# Exploring a minibinder interface, swap by swap

The target, a 2EXR domain-containing protein from Mycosphaerellaceae: MATFTCLPTELRLAIWQYSMPEPRNLILTWTGDDFKSNTPPPYVAHICHEAREEALKQYELTFAARGRRARVLFDFSKDTLYITDDALIMLTPKTLSRIQKLKHFRNDSFMAQKCSS

The starting 64-residue minibinder: FKKEFRKKMLQLLDAIDNGASEATIQQLGRDIIHMLLPGASDARLDQAASALIARIRKYREENQ

Backbone model:
């Protein structure tokens, strides 16, 4: 009798890999004491431990103020960072140098809240 | 989610093994990917489903 309740690891890993999101536009702002992302994280990263491990091969936890844990998943090779002036000055030079696709987001963040949809 | 995801995955494996129609197999693959990428376009779902199905077939071919 075949065991349909046990999926091979190779197939599970393939599912996670094929289910990574397309390159994202990550909007990063500053709260006054930490970075804040207004972009949903990759869903795969929150399903289970195995899926999160696969996501961490592509995405890196980054964008933390001093003394804070990094909580924003970002793909430095594919994602575009939209950042406000007050958040930009808070990035370390090391982190800033790794960003390949960066766009300045206006200090006026009400455009993000007033986007007609 | 994990229980429903696993159930749908087993349905896909069974459909491939039992020679279900390609439309049925593709829809099962799309359903699985949609659970993981709920905002994905139809094109993205088709692409990922086709890749998943191809990988399953390759696995079966290699493992007899």
């Amino acid at each position: 009798m075949a065991t349909f309740t046990c999926l091979p690891t190779e197939l599970r890993l393939a599912i996670w890999q094929y289910s990574m999101p397309e390159p994202r536009n990550l909007i990063l702002t500053w709260t006054g004491d930490d970075f804040k992302s207004n972009t949903p994280p990759p869903y795969v990263a929150h399903i289970c431990h195995e899926a999160r491990e696969e996501a961490l091969k592509q995405y890196e936890l980054t964008f933390a103020a001093r003394g804070r844990r990094a909580r924003v998943l970002f793909d430095f090779s594919k994602d575009t960072l939209y950042i406000t002036d007050d958040a930009l000055i808070m990035l370390t030079p090391k982190t800033l140098s790794r960003i390949q696709k960066l766009k300045h987001f206006r200090n006026d963040s009400f455009m993000a809240q007033k986007c007609s949809s | 989610f994990k229980k429903e995801f696993r159930k749908k995955m087993l349905q896909l494996l069974d459909a491939i093994d039992n020679g279900a129609s390609e439309a049925t197999i593709q829809q099962l693959g799309r359903d699985i990917i949609h659970m993981l990428l709920p905002g994905a376009s139809d094109a993205r779902l088709d692409q990922a489903a086709s890749a998943l199905i191809a990988r399953i077939r390759k696995y079966r071919e290699e493992n007899q």

The target's site is largely helical. It offers nonpolar and aromatic side chains, including F4, L7, L11, I15, W16, Y18, Y43 and I47, alongside acidic E10 and a loop running from M20 to E22. The binder meets this surface with three helices and adjoining loops.

All structures and binding effects here come from computation, not experiment. Each design is compared with the baseline, the best design up to that point.

## L37N

Is L37N bad news for binding? No, good news: predicted binding rises sharply. In the binder's loop, leucine rests against target S19 and P21, whereas asparagine only grazes that stretch. Nearby, binder P38 gains contact with target Y43, and binder S41 gains a backbone hydrogen bond to target E22. Asparagine suits turns and may help the loop settle. L37N enters the baseline.

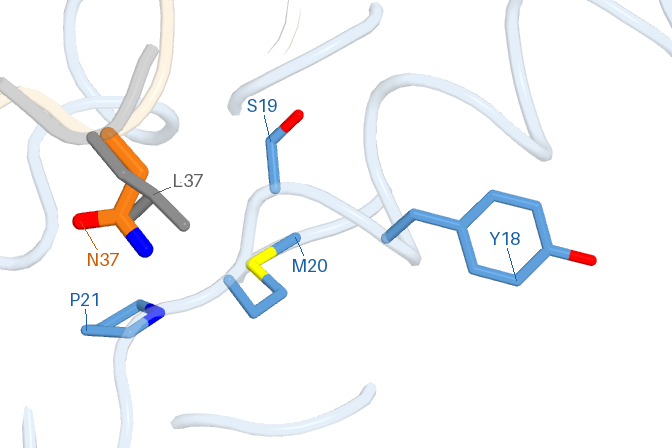
L37N, with the old side chain gray, the new one orange, and target Y18, S19, M20 and P21 blue. Dashes in these pictures mark polar contacts in a single prediction; only those that persist from model to model count as bonds in the text.

## K2M/A48G

How does K2M/A48G compare with the baseline? It probably underperforms. Binder position 2 goes from no steady contact to brushing target F4 and I47, while glycine at 48 gives up most of alanine's contact with target Y18. Glycine can also loosen a helix, though this design alone cannot assign blame.

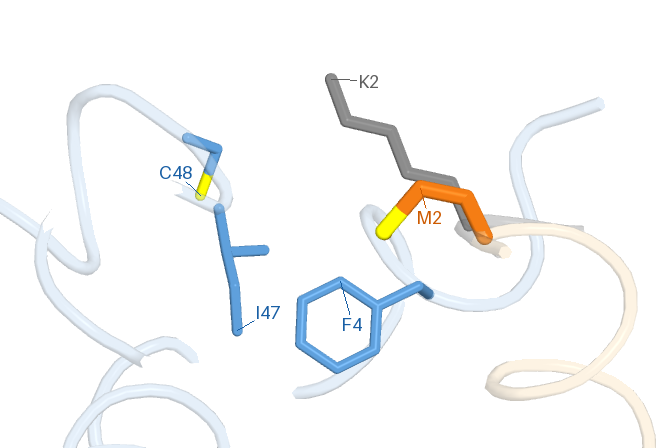
K2M with target F4, I47 and C48.

## K2I/I33Y

Does K2I/I33Y make the binder stick better? No, modelled binding is far worse. Binder I2 reaches target I47, and Y33 replaces isoleucine's faint contacts by leaning on target S19 and hydrogen bonding to the M20 backbone. Among other shifts, binder L36 loses target W16, and binder S41 loses its backbone bond to target E22. The interface may be pushed out of place, but neither swap is isolated.

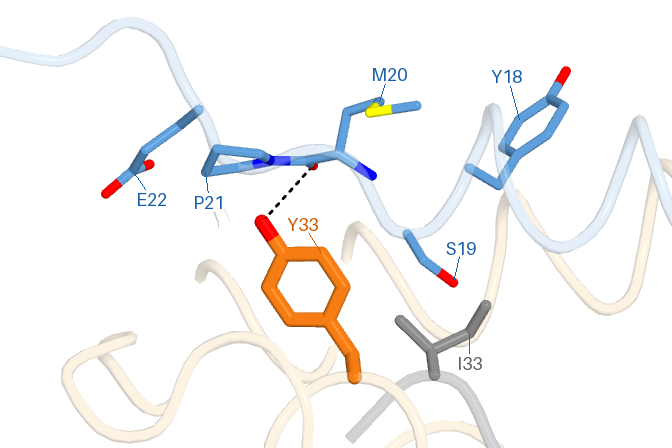
I33Y with target residues Y18 through E22.

## R55E

Does R55E help or harm binding? It is predicted to harm it greatly. Arginine in the binder's third helix forms a salt bridge with target E10. Glutamate keeps the contact with target Y18 but puts a negative charge beside E10, probably turning attraction into repulsion.

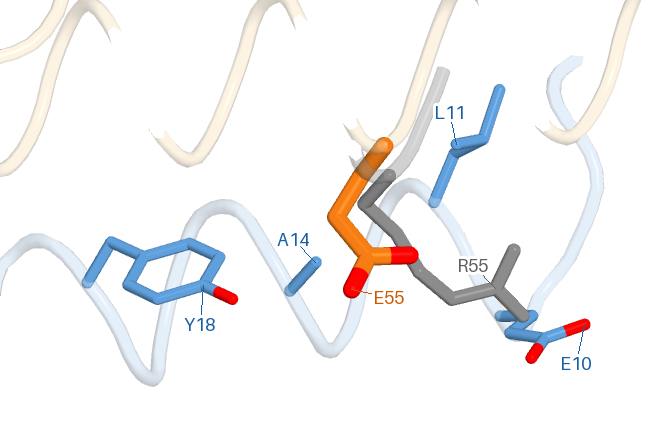
R55E with target E10, L11, A14 and Y18.

## K2M

Does K2M alone improve affinity? No, computed affinity is about steady. Lysine has no lasting partner, and methionine only skims target I47, so the baseline stands. This points to A48G as the likely cause of the K2M/A48G setback.

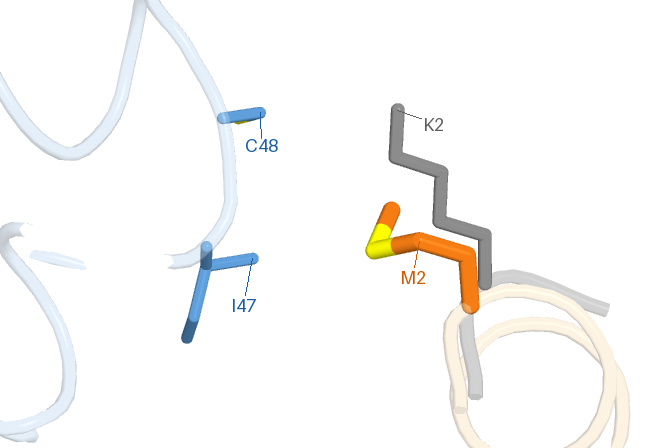
K2M with target I47 and C48.

## M9V

Is M9V bad news for binding? No, the prediction is neutral. In the binder's first helix, valine keeps methionine's contacts with target L7 and I15 and adds F4, while binder R44 loses its hydrogen bond to the target M20 backbone. Either nonpolar side chain seems to suit this greasy patch. The baseline keeps M9.

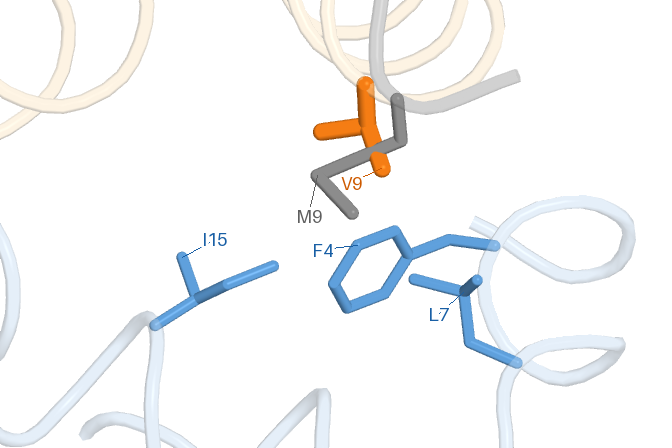
M9V with target F4, L7 and I15.

## L36F

How does L36F measure up to the baseline? It probably falls far short. Leucine in the binder's second helix lies against target W16, S19 and I47, and phenylalanine adds I15 and Y43. However, binder P38 loses target Y43, and binder S41 loses its backbone bond to target E22. The ring may win its extra contacts by displacing the neighbouring loop.

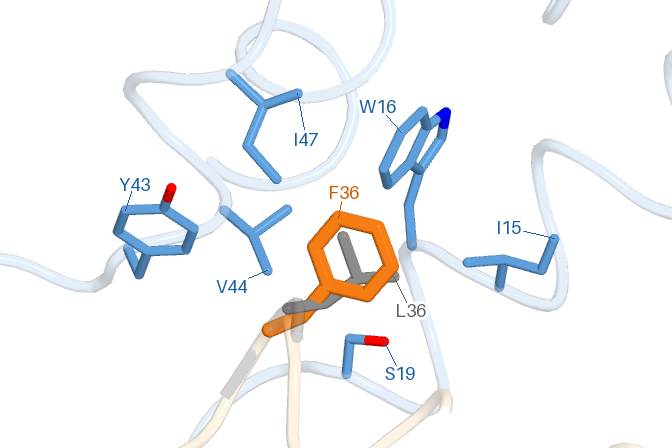
L36F with target I15, W16, S19, Y43, V44 and I47.

## A48Y

Would A48Y give a tighter grip? No, binding is expected to be much worse. Alanine in the binder's third helix sits against target Y18, and with tyrosine the binder cannot be placed reliably. There are no new contacts to interpret, but a ring plausibly overfills a space suited to a methyl group.

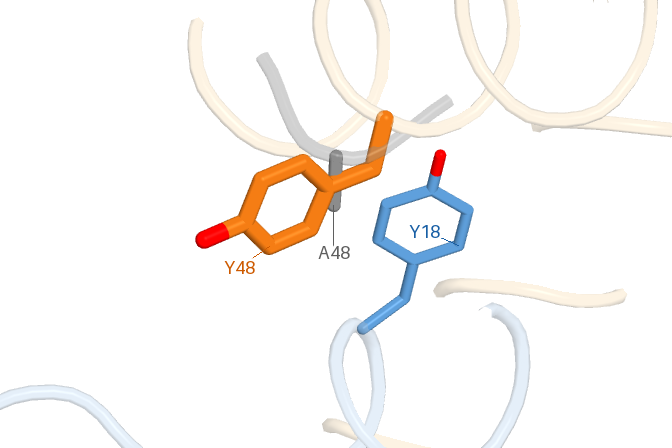
A48Y with target Y18.

## R55W

Is R55W a help or a hindrance? A major hindrance to predicted binding. Tryptophan spreads over target E10, L11, A14 and Y18 but cannot replace arginine's salt bridge. Binder Y59 also loses target L11, and binder S41 its backbone bond to target E22. Broader contact apparently cannot repay these losses.

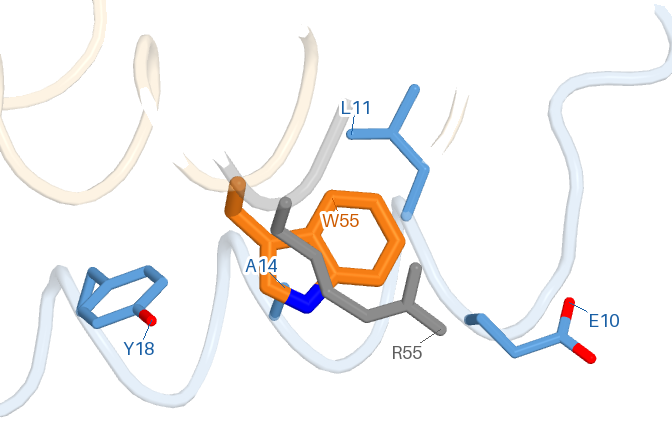
R55W with target E10, L11, A14 and Y18.

## A51I

Does A51I raise affinity? No, computed affinity drops steeply. Binder A51 lies a helical turn from A48 and also meets target Y18. With isoleucine, no trustworthy bound arrangement emerges. The branched side chain probably keeps the helix from approaching Y18 closely.

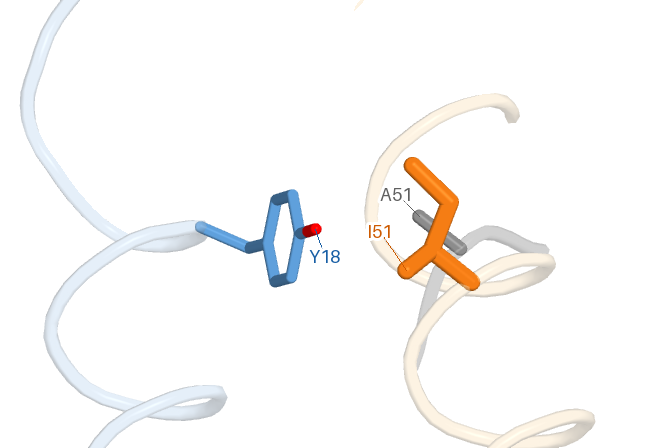
A51I with target Y18.

## I33H/A51I

Does I33H/A51I spell trouble? Yes, predicted binding suffers badly. In the baseline, binder I33 grazes target Y18 and S19, and binder A51 rests on Y18. After the swaps, the binder's placement is uncertain. A51I alone has a similar effect, so this says little about histidine at 33.

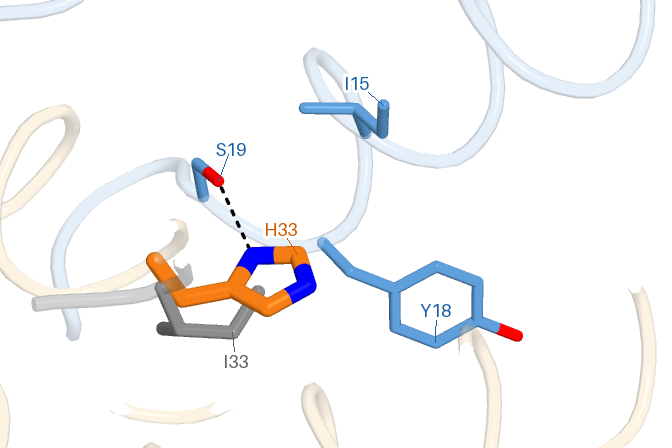
I33H with target I15, Y18 and S19.

## K2M/R55L

How does K2M/R55L fare against the baseline? It probably does worse. Binder M2 again just skims target I47. Leucine at 55 reaches target L11 but gives up the E10 salt bridge and Y18 contact, and binder Y59 loses its hold on target L11. Since K2M alone looks neutral, R55L is the likely cause.

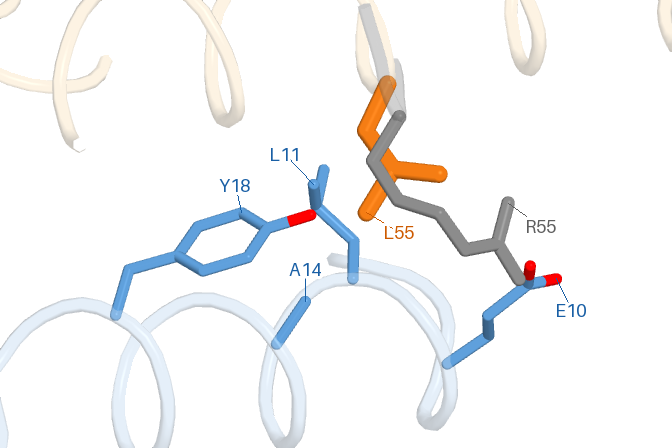
R55L with target E10, L11, A14 and Y18.

## S41H

Does S41H make the binder hold on better? No, modelled binding weakens. Serine in the binder's loop makes a backbone hydrogen bond to target E22, while histidine hardly reaches that residue. Even a backbone bond can depend on the side chain, perhaps because a bulkier one reshapes the loop.

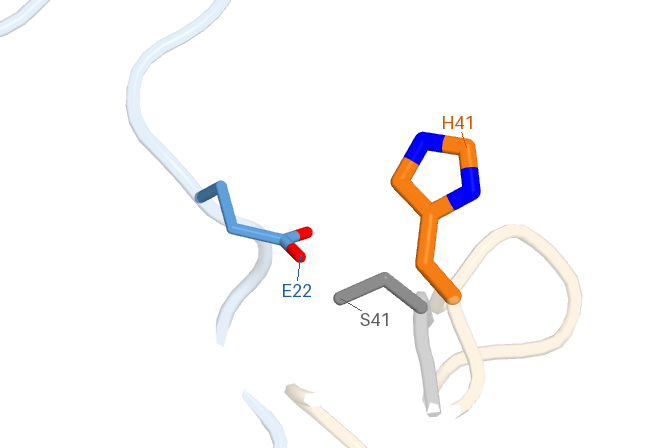
S41H with target E22.

## L36E

Does L36E help or harm? It does severe harm in the prediction. Leucine's neighbours are target W16, S19 and I47, and with glutamate there is no dependable picture of the complex. Burying a charge in this mostly nonpolar patch probably costs too much.

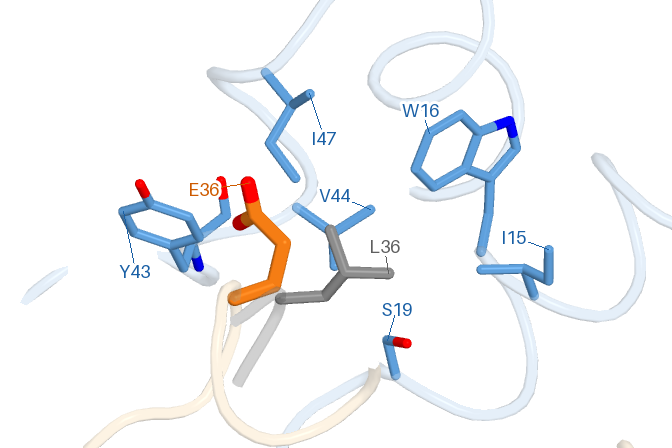
L36E laid onto the earlier design's pose, with target I15, W16, S19, Y43, V44 and I47.

## F1M/E4P

Does F1M/E4P improve affinity? Yes, predicted affinity improves. Binder position 1 gives up its contact with target I47, position 4 has no steady partner before or after, and binder F5 gains target F4. These contacts do not clearly explain the gain. Proline may favor the start of the first helix, but neither swap can be credited alone. Both enter the baseline.

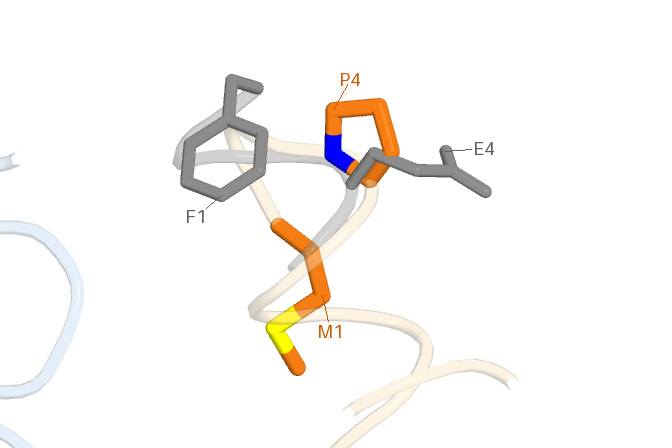
F1M/E4P, with the old binder laid onto the new pose and no target residue near enough to draw.

## N37L/A51G

Is N37L/A51G bad news? Yes, computed binding falls a long way. Leucine at 37 touches target S19 as asparagine does, but binder S41 loses a hydrogen bond to target E22. Glycine at 51 trades alanine's packing against target Y18 for a backbone hydrogen bond, and binder L52 gains target A14. Undoing L37N probably contributes, while glycine's share is unknown.

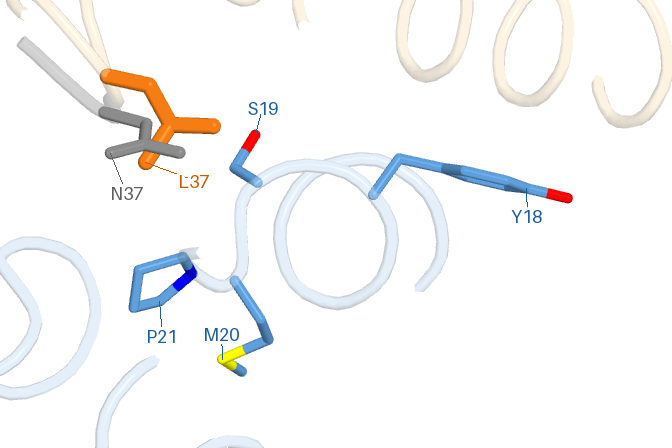
N37L with target Y18, S19, M20 and P21.

## L10P

How does L10P compare with the baseline? It probably outperforms it. In the baseline's first helix, leucine has no steady target contact, whereas proline nestles against target A2 and T3. Binder F5 gains target W16 and I47, and binder R6 gains target F4. Proline usually disrupts helices, but here it may angle this one toward the target. L10P is kept.

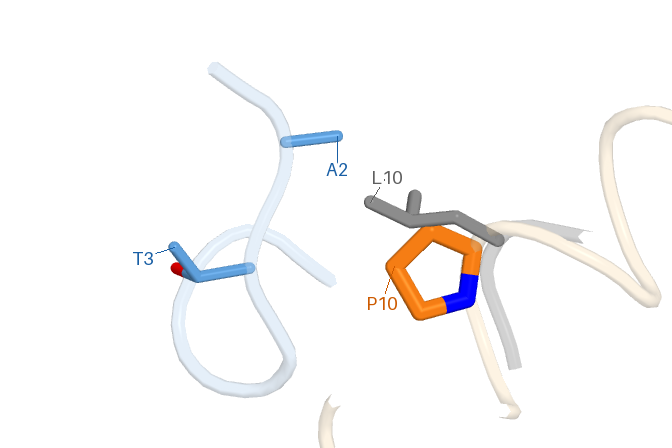
L10P with target A2 and T3.

## F1M/E4P/L10P/L37N

The best design overall carries these swaps together: MKKPFRKKMPQLLDAIDNGASEATIQQLGRDIIHMLNPGASDARLDQAASALIARIRKYREENQ

It is predicted to bind far better than the start, with a confidently modelled interface.

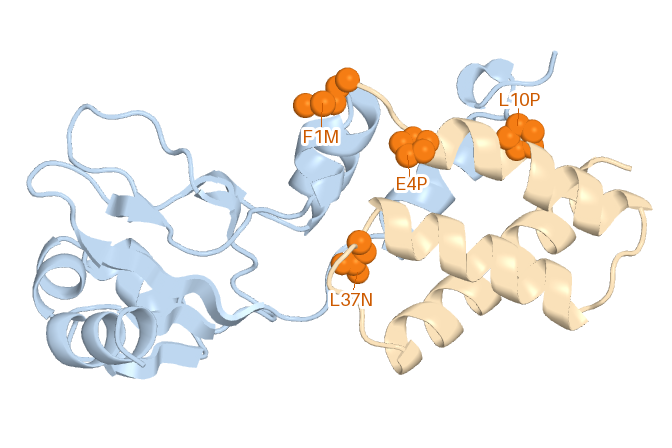
The whole final complex, with the target pale blue, the binder pale orange and the F1M/E4P/L10P/L37N side chains as orange spheres.

## What this target wants from a binder

The predictions favor a largely nonpolar binder face. F5, M9 and L13 cover the patch around target F4, L7 and I15, with valine also tolerated at 9. Binder L52, I56 and Y59, never swapped here, extend that face over target P8, L11, I15 and Y18. Binder position 36, beside target W16, prefers leucine to either phenylalanine or glutamate.

Against target Y18, the predictions favor alanine at binder positions 48 and 51. Bulkier residues fare badly, and glycine looks unpromising, though it appears only in paired swaps. Binder R55, which pairs with target E10, outdoes acidic and nonpolar replacements alike.

In the binder's loop, N37 and S41 are favored, hydrogen bonding in the final model to the target's M20 backbone and to E22, respectively. Near the binder's N-terminus, the predictions favor P10 and the M1/P4 pair. They argue against adding bulk merely to touch more of the target, especially where it costs the salt bridge or the loop's hydrogen bonds.